Substitutions in a Minibinder Against an Anti-Sigma Factor Antagonist

The target was the anti-sigma factor antagonist of Nonomuraea solani.

Target sequence: MQLTGDLDVTSTETLHEAIEAVLVGRPSAIEVDMADLRFCDSCGLRALLQAQRRTGGAGAALHLSHVHGPLERVLTITQLDEAFTIDVPPPVS

Starting binder: SREKVLAKLDSLLREVKAYKKAGLPVDEELANKFKEIIEKASEEDREEVRFKFIDKLMKILNA

The predicted pose of the binder on its target:
């Protein structure tokens, strides 16, 4: 599934609905592609953690791909990257 | 102790502001400092203090 625009209080319901729809197929893993995500705040991050809890309870691994920008920095600094499976290793340039 | 942890995290937020303004890519150093500070909080308090820090940190980095 792909995220675009803003991940915040206005979009958390849409995220949860998308997760529930994907879980109907009983997948072993769900990829959340963030390449086109333009903004994420603390409400958005809480929604991702709730999605992690929901998918884990359903037996599905939640993978975050193309994590970038302020969200990537926050995950690294606060060590919340350990709570997710991030498909791209920490940036080495 | 909770209040002391929050005060140390506020000091770290000032470092983040300074590093962002200077264009310094020191996220691993900041992560190490955060880890040392958060480990001083009780396990019960860690989620609350982490998310208070995240809220402020996101505002700084999104600015």
């Amino acid at each position: 599934m792909q995220l675009t625009g803003d991940l915040d209080v206005t979009s958390t319901e849409t995220l949860h609905e998308a997760i529930e729809a994907v879980l109907v197929g009983r997948p072993s893993a769900i990829e959340v592609d963030m390449a086109d995500l333009r903004f994420c705040d603390s409400c958005g991050l809480r929604a991702l953690l709730q999605a992690q809890r929901r998918t884990g309870g359903a037996g599905a691994a939640l993978h975050l791909s193309h994590v970038h920008g302020p969200l990537e920095r926050v995950l690294t600094i606060t060590q919340l990257d350990e709570a997710f499976t991030i498909d791209v290793p920490p940036p080495v340039s | 102790s909770r209040e002391k942890v929050l005060a140390k995290l506020d000091s770290l937020l000032r470092e983040v502001k300074a590093y962002k303004k200077a264009g310094l890519p020191v996220d691993e150093e900041l992560a190490n400092k955060f880890k040392e500070i958060i480990e001083k909080a009780s396990e019960e308090d860690r989620e609350e203090v982490r998310f208070k820090f995240i809220d402020k940190l996101m505002k700084i980095l999104n600015a």

All structures and binding outcomes were computed, and none was tested experimentally.

1. With leucine in place of the binder's Phe34, lysine in place of Phe51 and tryptophan in place of Asn62, the target was predicted to be held far more weakly than by the starting baseline. No reliable complex emerged. Losing the aromatic rings against target Thr78, Arg46 and Leu49 may have contributed.

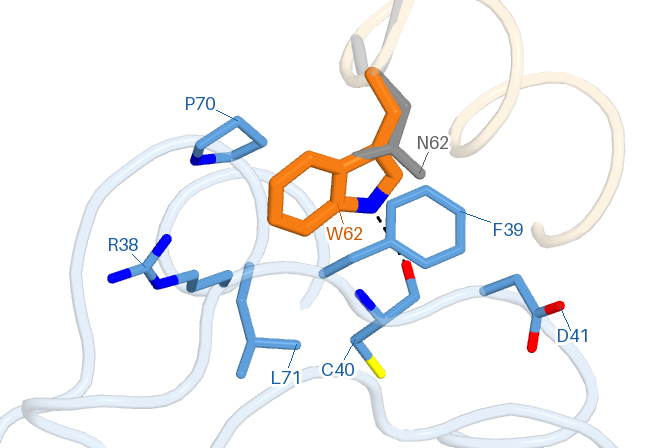
Tryptophan (orange) in place of Asn62 (gray), with target residues including Phe39, Cys40 and Pro70 in blue. The close-ups each come from a single predicted structure, whose polar contacts are dashed; only those that persist from model to model count as bonds in the text.

2. Asparagine in place of Lys35 and valine in place of Leu61 lowered the predicted affinity. Position 35 still met target Gln79, but position 61 traded target Arg73 for Val74. Binder Asp27 also lost its salt bridge to that arginine.

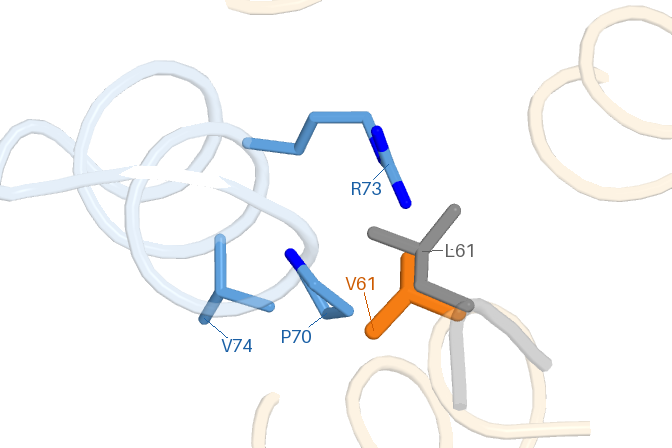
Valine in place of Leu61, near target Pro70, Arg73 and Val74.

3. Versus the baseline, the mutant with arginine in place of Asp27, threonine in place of Met58 and tryptophan in place of Asn62 was predicted to bind about equally well. Arg27 left target Arg73 and Ile77, and Thr58 lost target Cys40. The large Trp62 reached target Leu71 and the Arg38 backbone, perhaps compensating. The baseline stayed.

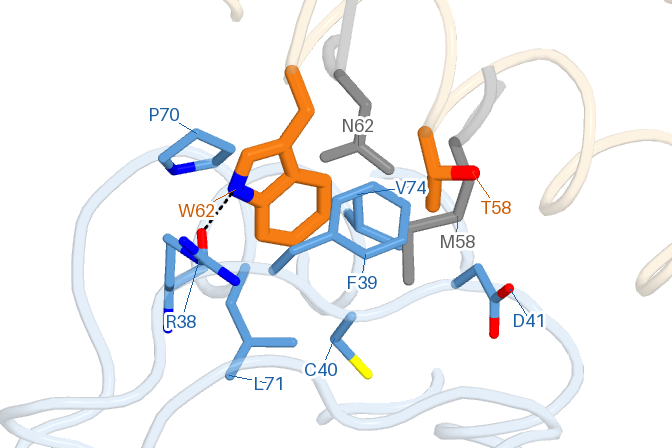
Tryptophan in place of Asn62 and threonine in place of Met58, near target Arg38, Cys40 and Leu71.

4. Given valine in place of Ile54, the mutant was expected to surpass the baseline in binding, and it became the new baseline. Valine kept target Val74 and Thr78 but released Leu45 and Leu80, and binder Phe51 now reached that Leu80. Trimming one carbon may have let neighboring side chains settle better.

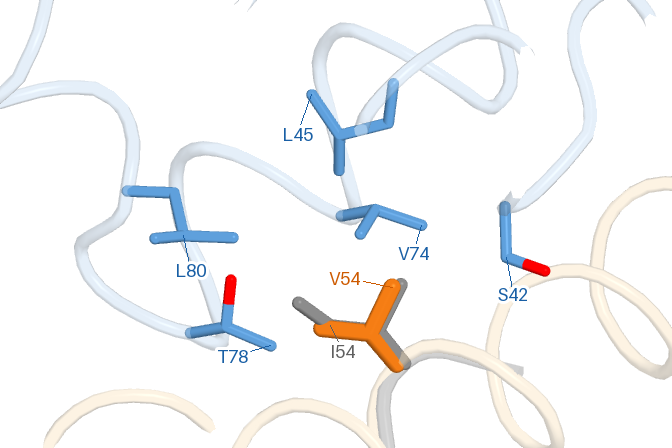
Valine in place of Ile54, near target Leu45, Val74, Thr78 and Leu80.

5. The computed affinity with phenylalanine in place of Ala31, valine in place of Phe34 and leucine in place of Met58 came out far behind the baseline. The binder could not be placed reliably. Ala31 had lain against target Ile77, with a backbone hydrogen bond to Gln79, so a ring there may have lacked room.

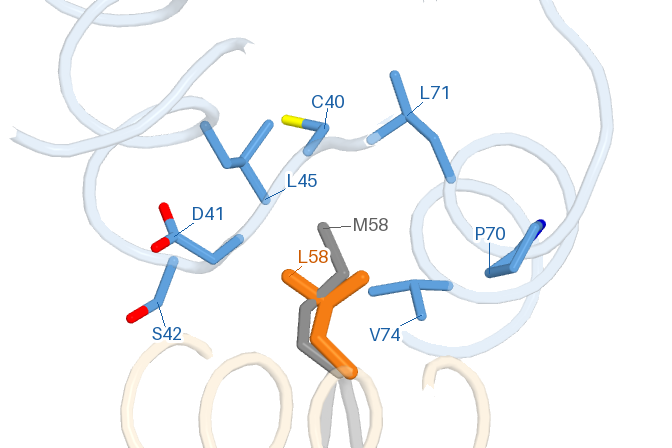
Leucine in place of Met58, near target Cys40, Leu45 and Val74.

6. With isoleucine in place of Val49 and phenylalanine in place of Met58, the target was predicted to be held more tightly, and both were carried forward. Phe58 kept methionine's contacts with target Cys40, Asp41, Leu45, Leu71 and Val74, adding Ser42 and Pro70. The rigid ring plausibly filled this largely nonpolar pocket better, although Ile49, off the interface, could also have contributed.

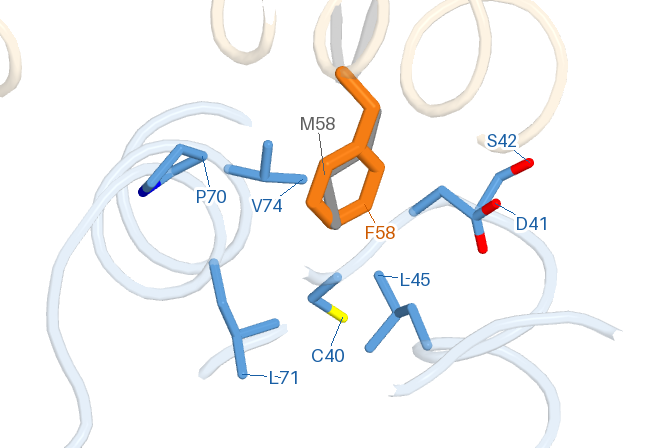
Phenylalanine in place of Met58, near target Ser42, Leu45, Pro70 and Leu71.

7. Arginine in place of Lys35 left the predicted affinity about steady and was not retained. Arginine rested against target Gln79, which lysine had only grazed, but the fuller contact brought no evident benefit.

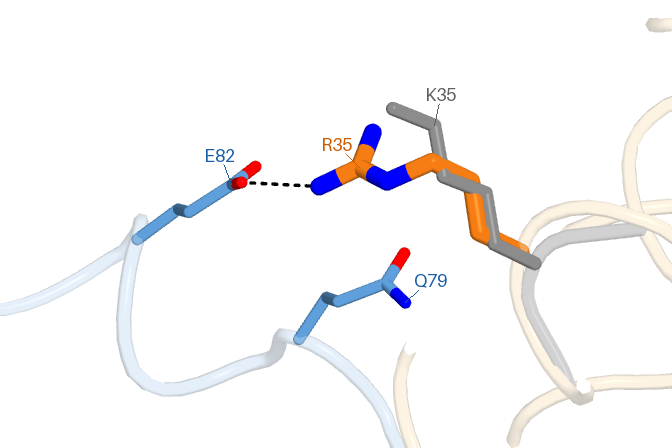
Arginine in place of Lys35, near target Gln79 and Glu82.

8. Versus the baseline, the mutant with isoleucine in place of Val26, phenylalanine in place of Leu30 and methionine in place of Ile38 was modeled as the stronger binder, and all three were kept. Target Ile77 retained contact with position 30 and gained binder Phe34 and a light touch from Ile26, while Met38 stayed off the interface. Better nonpolar packing may have outweighed the loss of Asp27's salt bridge to target Arg73.

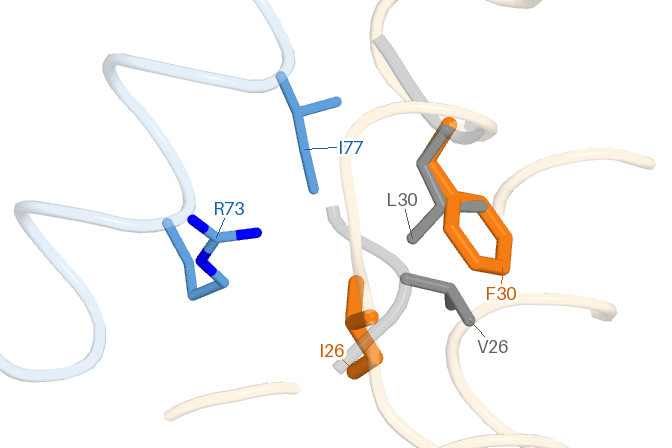
Phenylalanine in place of Leu30 and isoleucine in place of Val26, near target Arg73 and Ile77.

9. Given glycine in place of Lys40, the mutant was expected to roughly equal the baseline in binding and was set aside. Neither residue made lasting contact with the target.

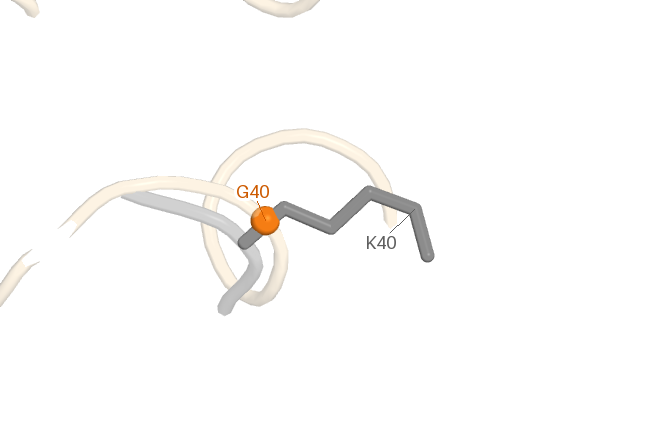
Glycine in place of Lys40, with no target residue near enough to show.

10. The computed affinity with histidine in place of Phe51 and tyrosine in place of Asp55 came out behind the baseline. The more polar His51 lost target Arg46, Leu49 and Leu80, while Tyr55 lay against target Ser42 without aspartate's hydrogen bond. Either loss could have mattered.

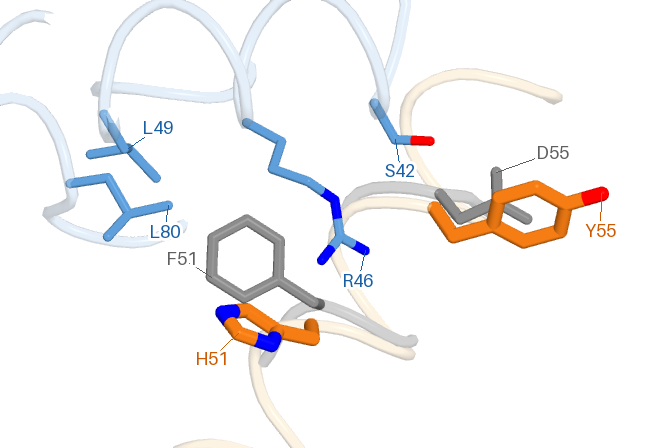
Histidine in place of Phe51 and tyrosine in place of Asp55, near target Ser42, Arg46 and Leu49.

11. With isoleucine in place of Phe30 and tryptophan in place of both Phe51 and Phe58, the target was predicted to be held far more weakly. Ile30 only brushed target Ile77, and Trp51 exchanged target Leu80 for Leu45. Trp58 lost target Ser42 and Leu45 and took over binder Asn62's hydrogen bond to the target's Cys40 backbone. The larger rings may have fitted poorly.

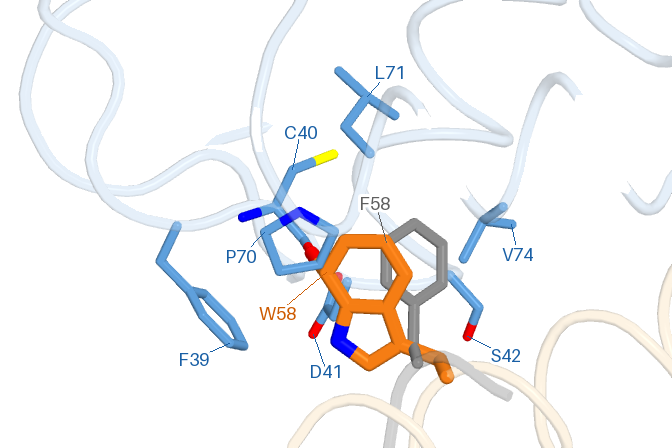
Tryptophan in place of Phe58, near target Cys40, Pro70 and Val74.

12. Arginine was again put in place of Lys35, and the predicted affinity held about steady. Closer contact with target Gln79 again seemed to add little, and lysine stayed.

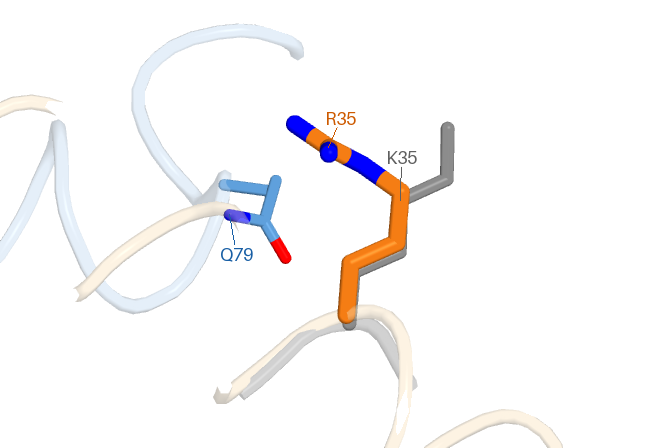
Arginine in place of Lys35, beside target Gln79.

13. Versus the baseline, the mutant with isoleucine in place of Val16, asparagine in place of Lys21 and arginine in place of Lys35 was modeled as a comparable binder and was not kept. Ile16 and Arg35 merely skimmed target Ile77 and Gln79, respectively, and position 21 remained outside the interface.

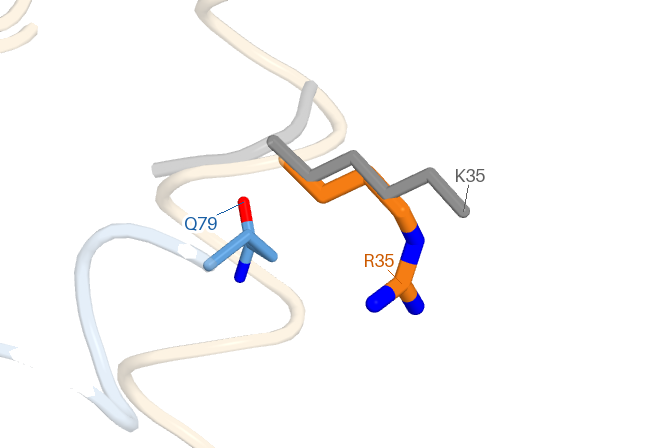
Arginine in place of Lys35, with target Gln79.

14. Given isoleucine in place of Phe58, the mutant was expected to fall short of the baseline in binding. Position 58 lost target Cys40, Leu45, Pro70 and Leu71. This lone substitution suggested that nonpolar character was not enough, and that the ring's reach and shape mattered.

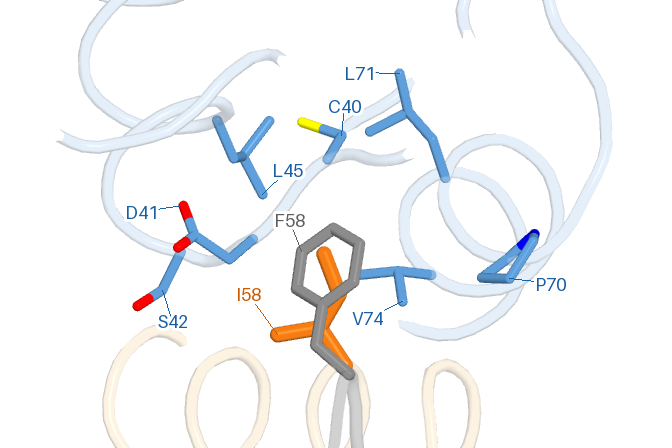
Isoleucine in place of Phe58, near target Cys40, Leu45, Pro70 and Leu71.

15. The computed affinity with alanine in place of Asp27 and arginine in place of Leu57 came out far behind the baseline. No dependable binding arrangement was found. Asp27 had already left the interface, whereas Leu57 had covered target Val74 and Ile77, so a charge on that nonpolar patch was the likelier cause.

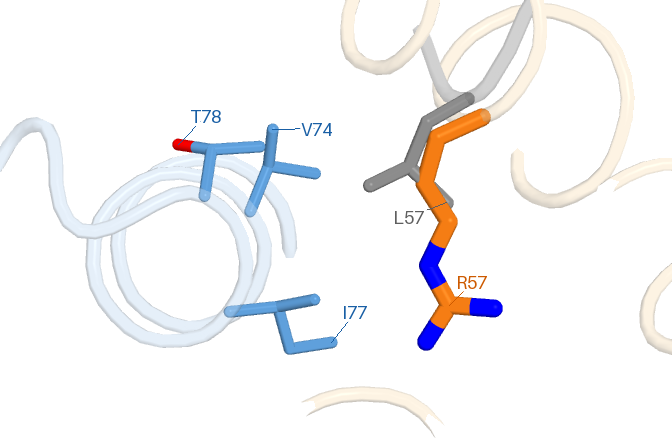
Arginine in place of Leu57, near target Val74, Ile77 and Thr78.

16. With methionine in place of Phe30 and glutamine in place of Phe51, the target was predicted to be held far more weakly. Met30 lost target Ile77, and Gln51 lost target Leu49 and Leu80 while scarcely reaching Arg46. Binder Val54 also parted from target Thr78. The flexible chains apparently could not reproduce the rings' packing.

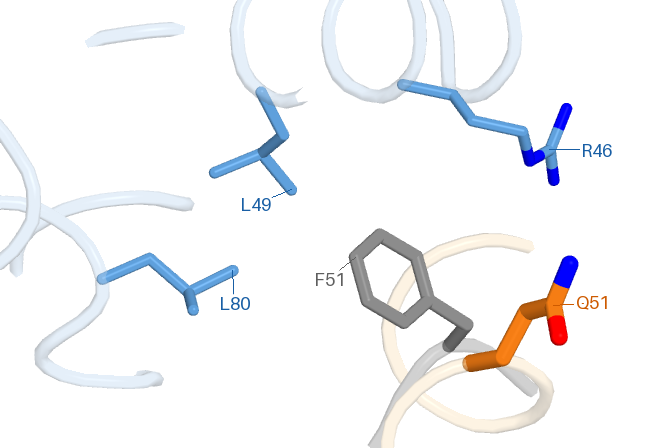
Glutamine in place of Phe51, near target Arg46, Leu49 and Leu80.

17. Isoleucine in place of Val16 and glycine in place of Lys40 left the predicted affinity about level, and neither was adopted. Ile16 added only a glancing contact with target Ile77, and Gly40 stayed clear of the target.

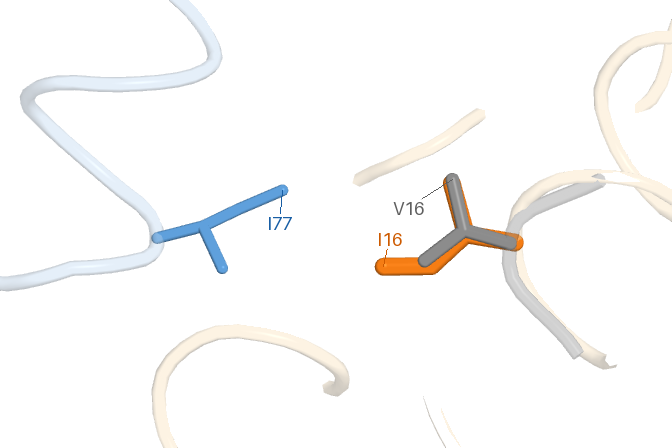
Isoleucine in place of Val16, near target Ile77.

18. Versus the baseline, the mutant with tryptophan in place of Phe51, glutamine in place of Asp55 and lysine in place of Leu61 was modeled as a far weaker binder. The original residues had contacted target Arg46, Leu49, Leu80, Ser42 and Pro70. Without a trustworthy complex, the decline could not be traced to any one contact.

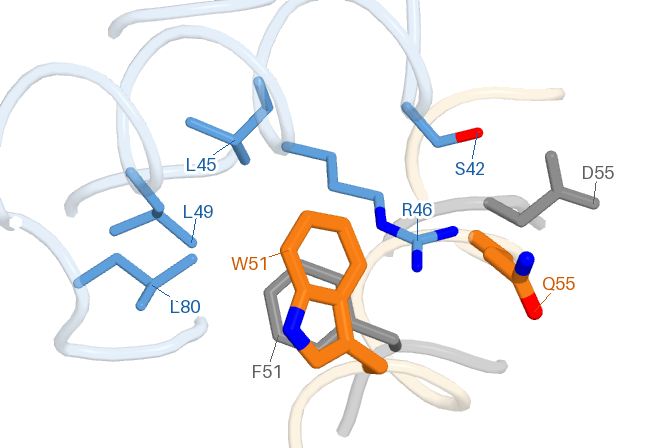
Tryptophan in place of Phe51 and glutamine in place of Asp55, near target Ser42, Leu49 and Leu80.

The best design was mutant 8, carrying Ile26, Phe30, Met38, Ile49, Val54 and Phe58. It was predicted to bind far better than the starting design, with a confidently modeled interface.

Final binder: SREKVLAKLDSLLREVKAYKKAGLPIDEEFANKFKEIMEKASEEDREEIRFKFVDKLFKILNA

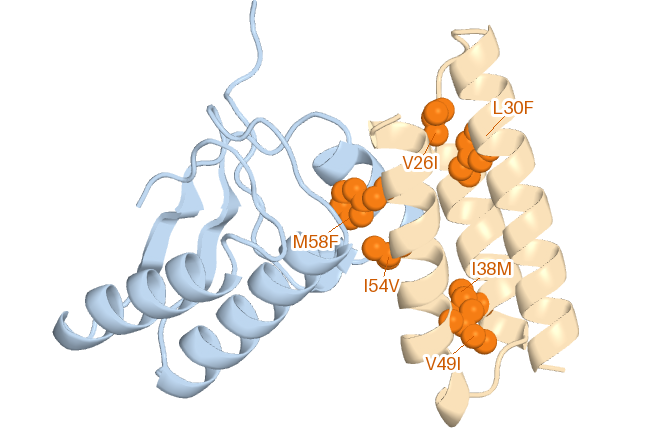
The final complex, with the target pale blue, the binder pale orange and the substituted side chains as orange spheres.

The predictions favored a nonpolar binder face with carefully sized side chains. Phenylalanine suited position 58, in the pocket lined by target Cys40, Leu45, Pro70, Leu71 and Val74, while valine outperformed isoleucine at position 54. Phe51 covered target Arg46, Leu49 and Leu80, and every mutant replacing it fared worse, although it was never changed alone. Binder Phe30, Ala31, Phe34, Phe53 and Leu57 enclosed the patch around target Ile77 and Thr78.

The favored design also kept hydrogen bonds from binder Asp55 to target Ser42, and from binder Arg50 and Asn62 to the backbones of target Thr78 and Cys40, respectively. It did without the salt bridge to target Arg73, and arginine at binder position 35 offered no clear gain. The predictions argued against isoleucine at 58 and, less certainly because substitutions came together, against tryptophan at 51 or 58, polar residues at 51, charge at 57, bulk at 31 and removal of the rings at 30 or 34.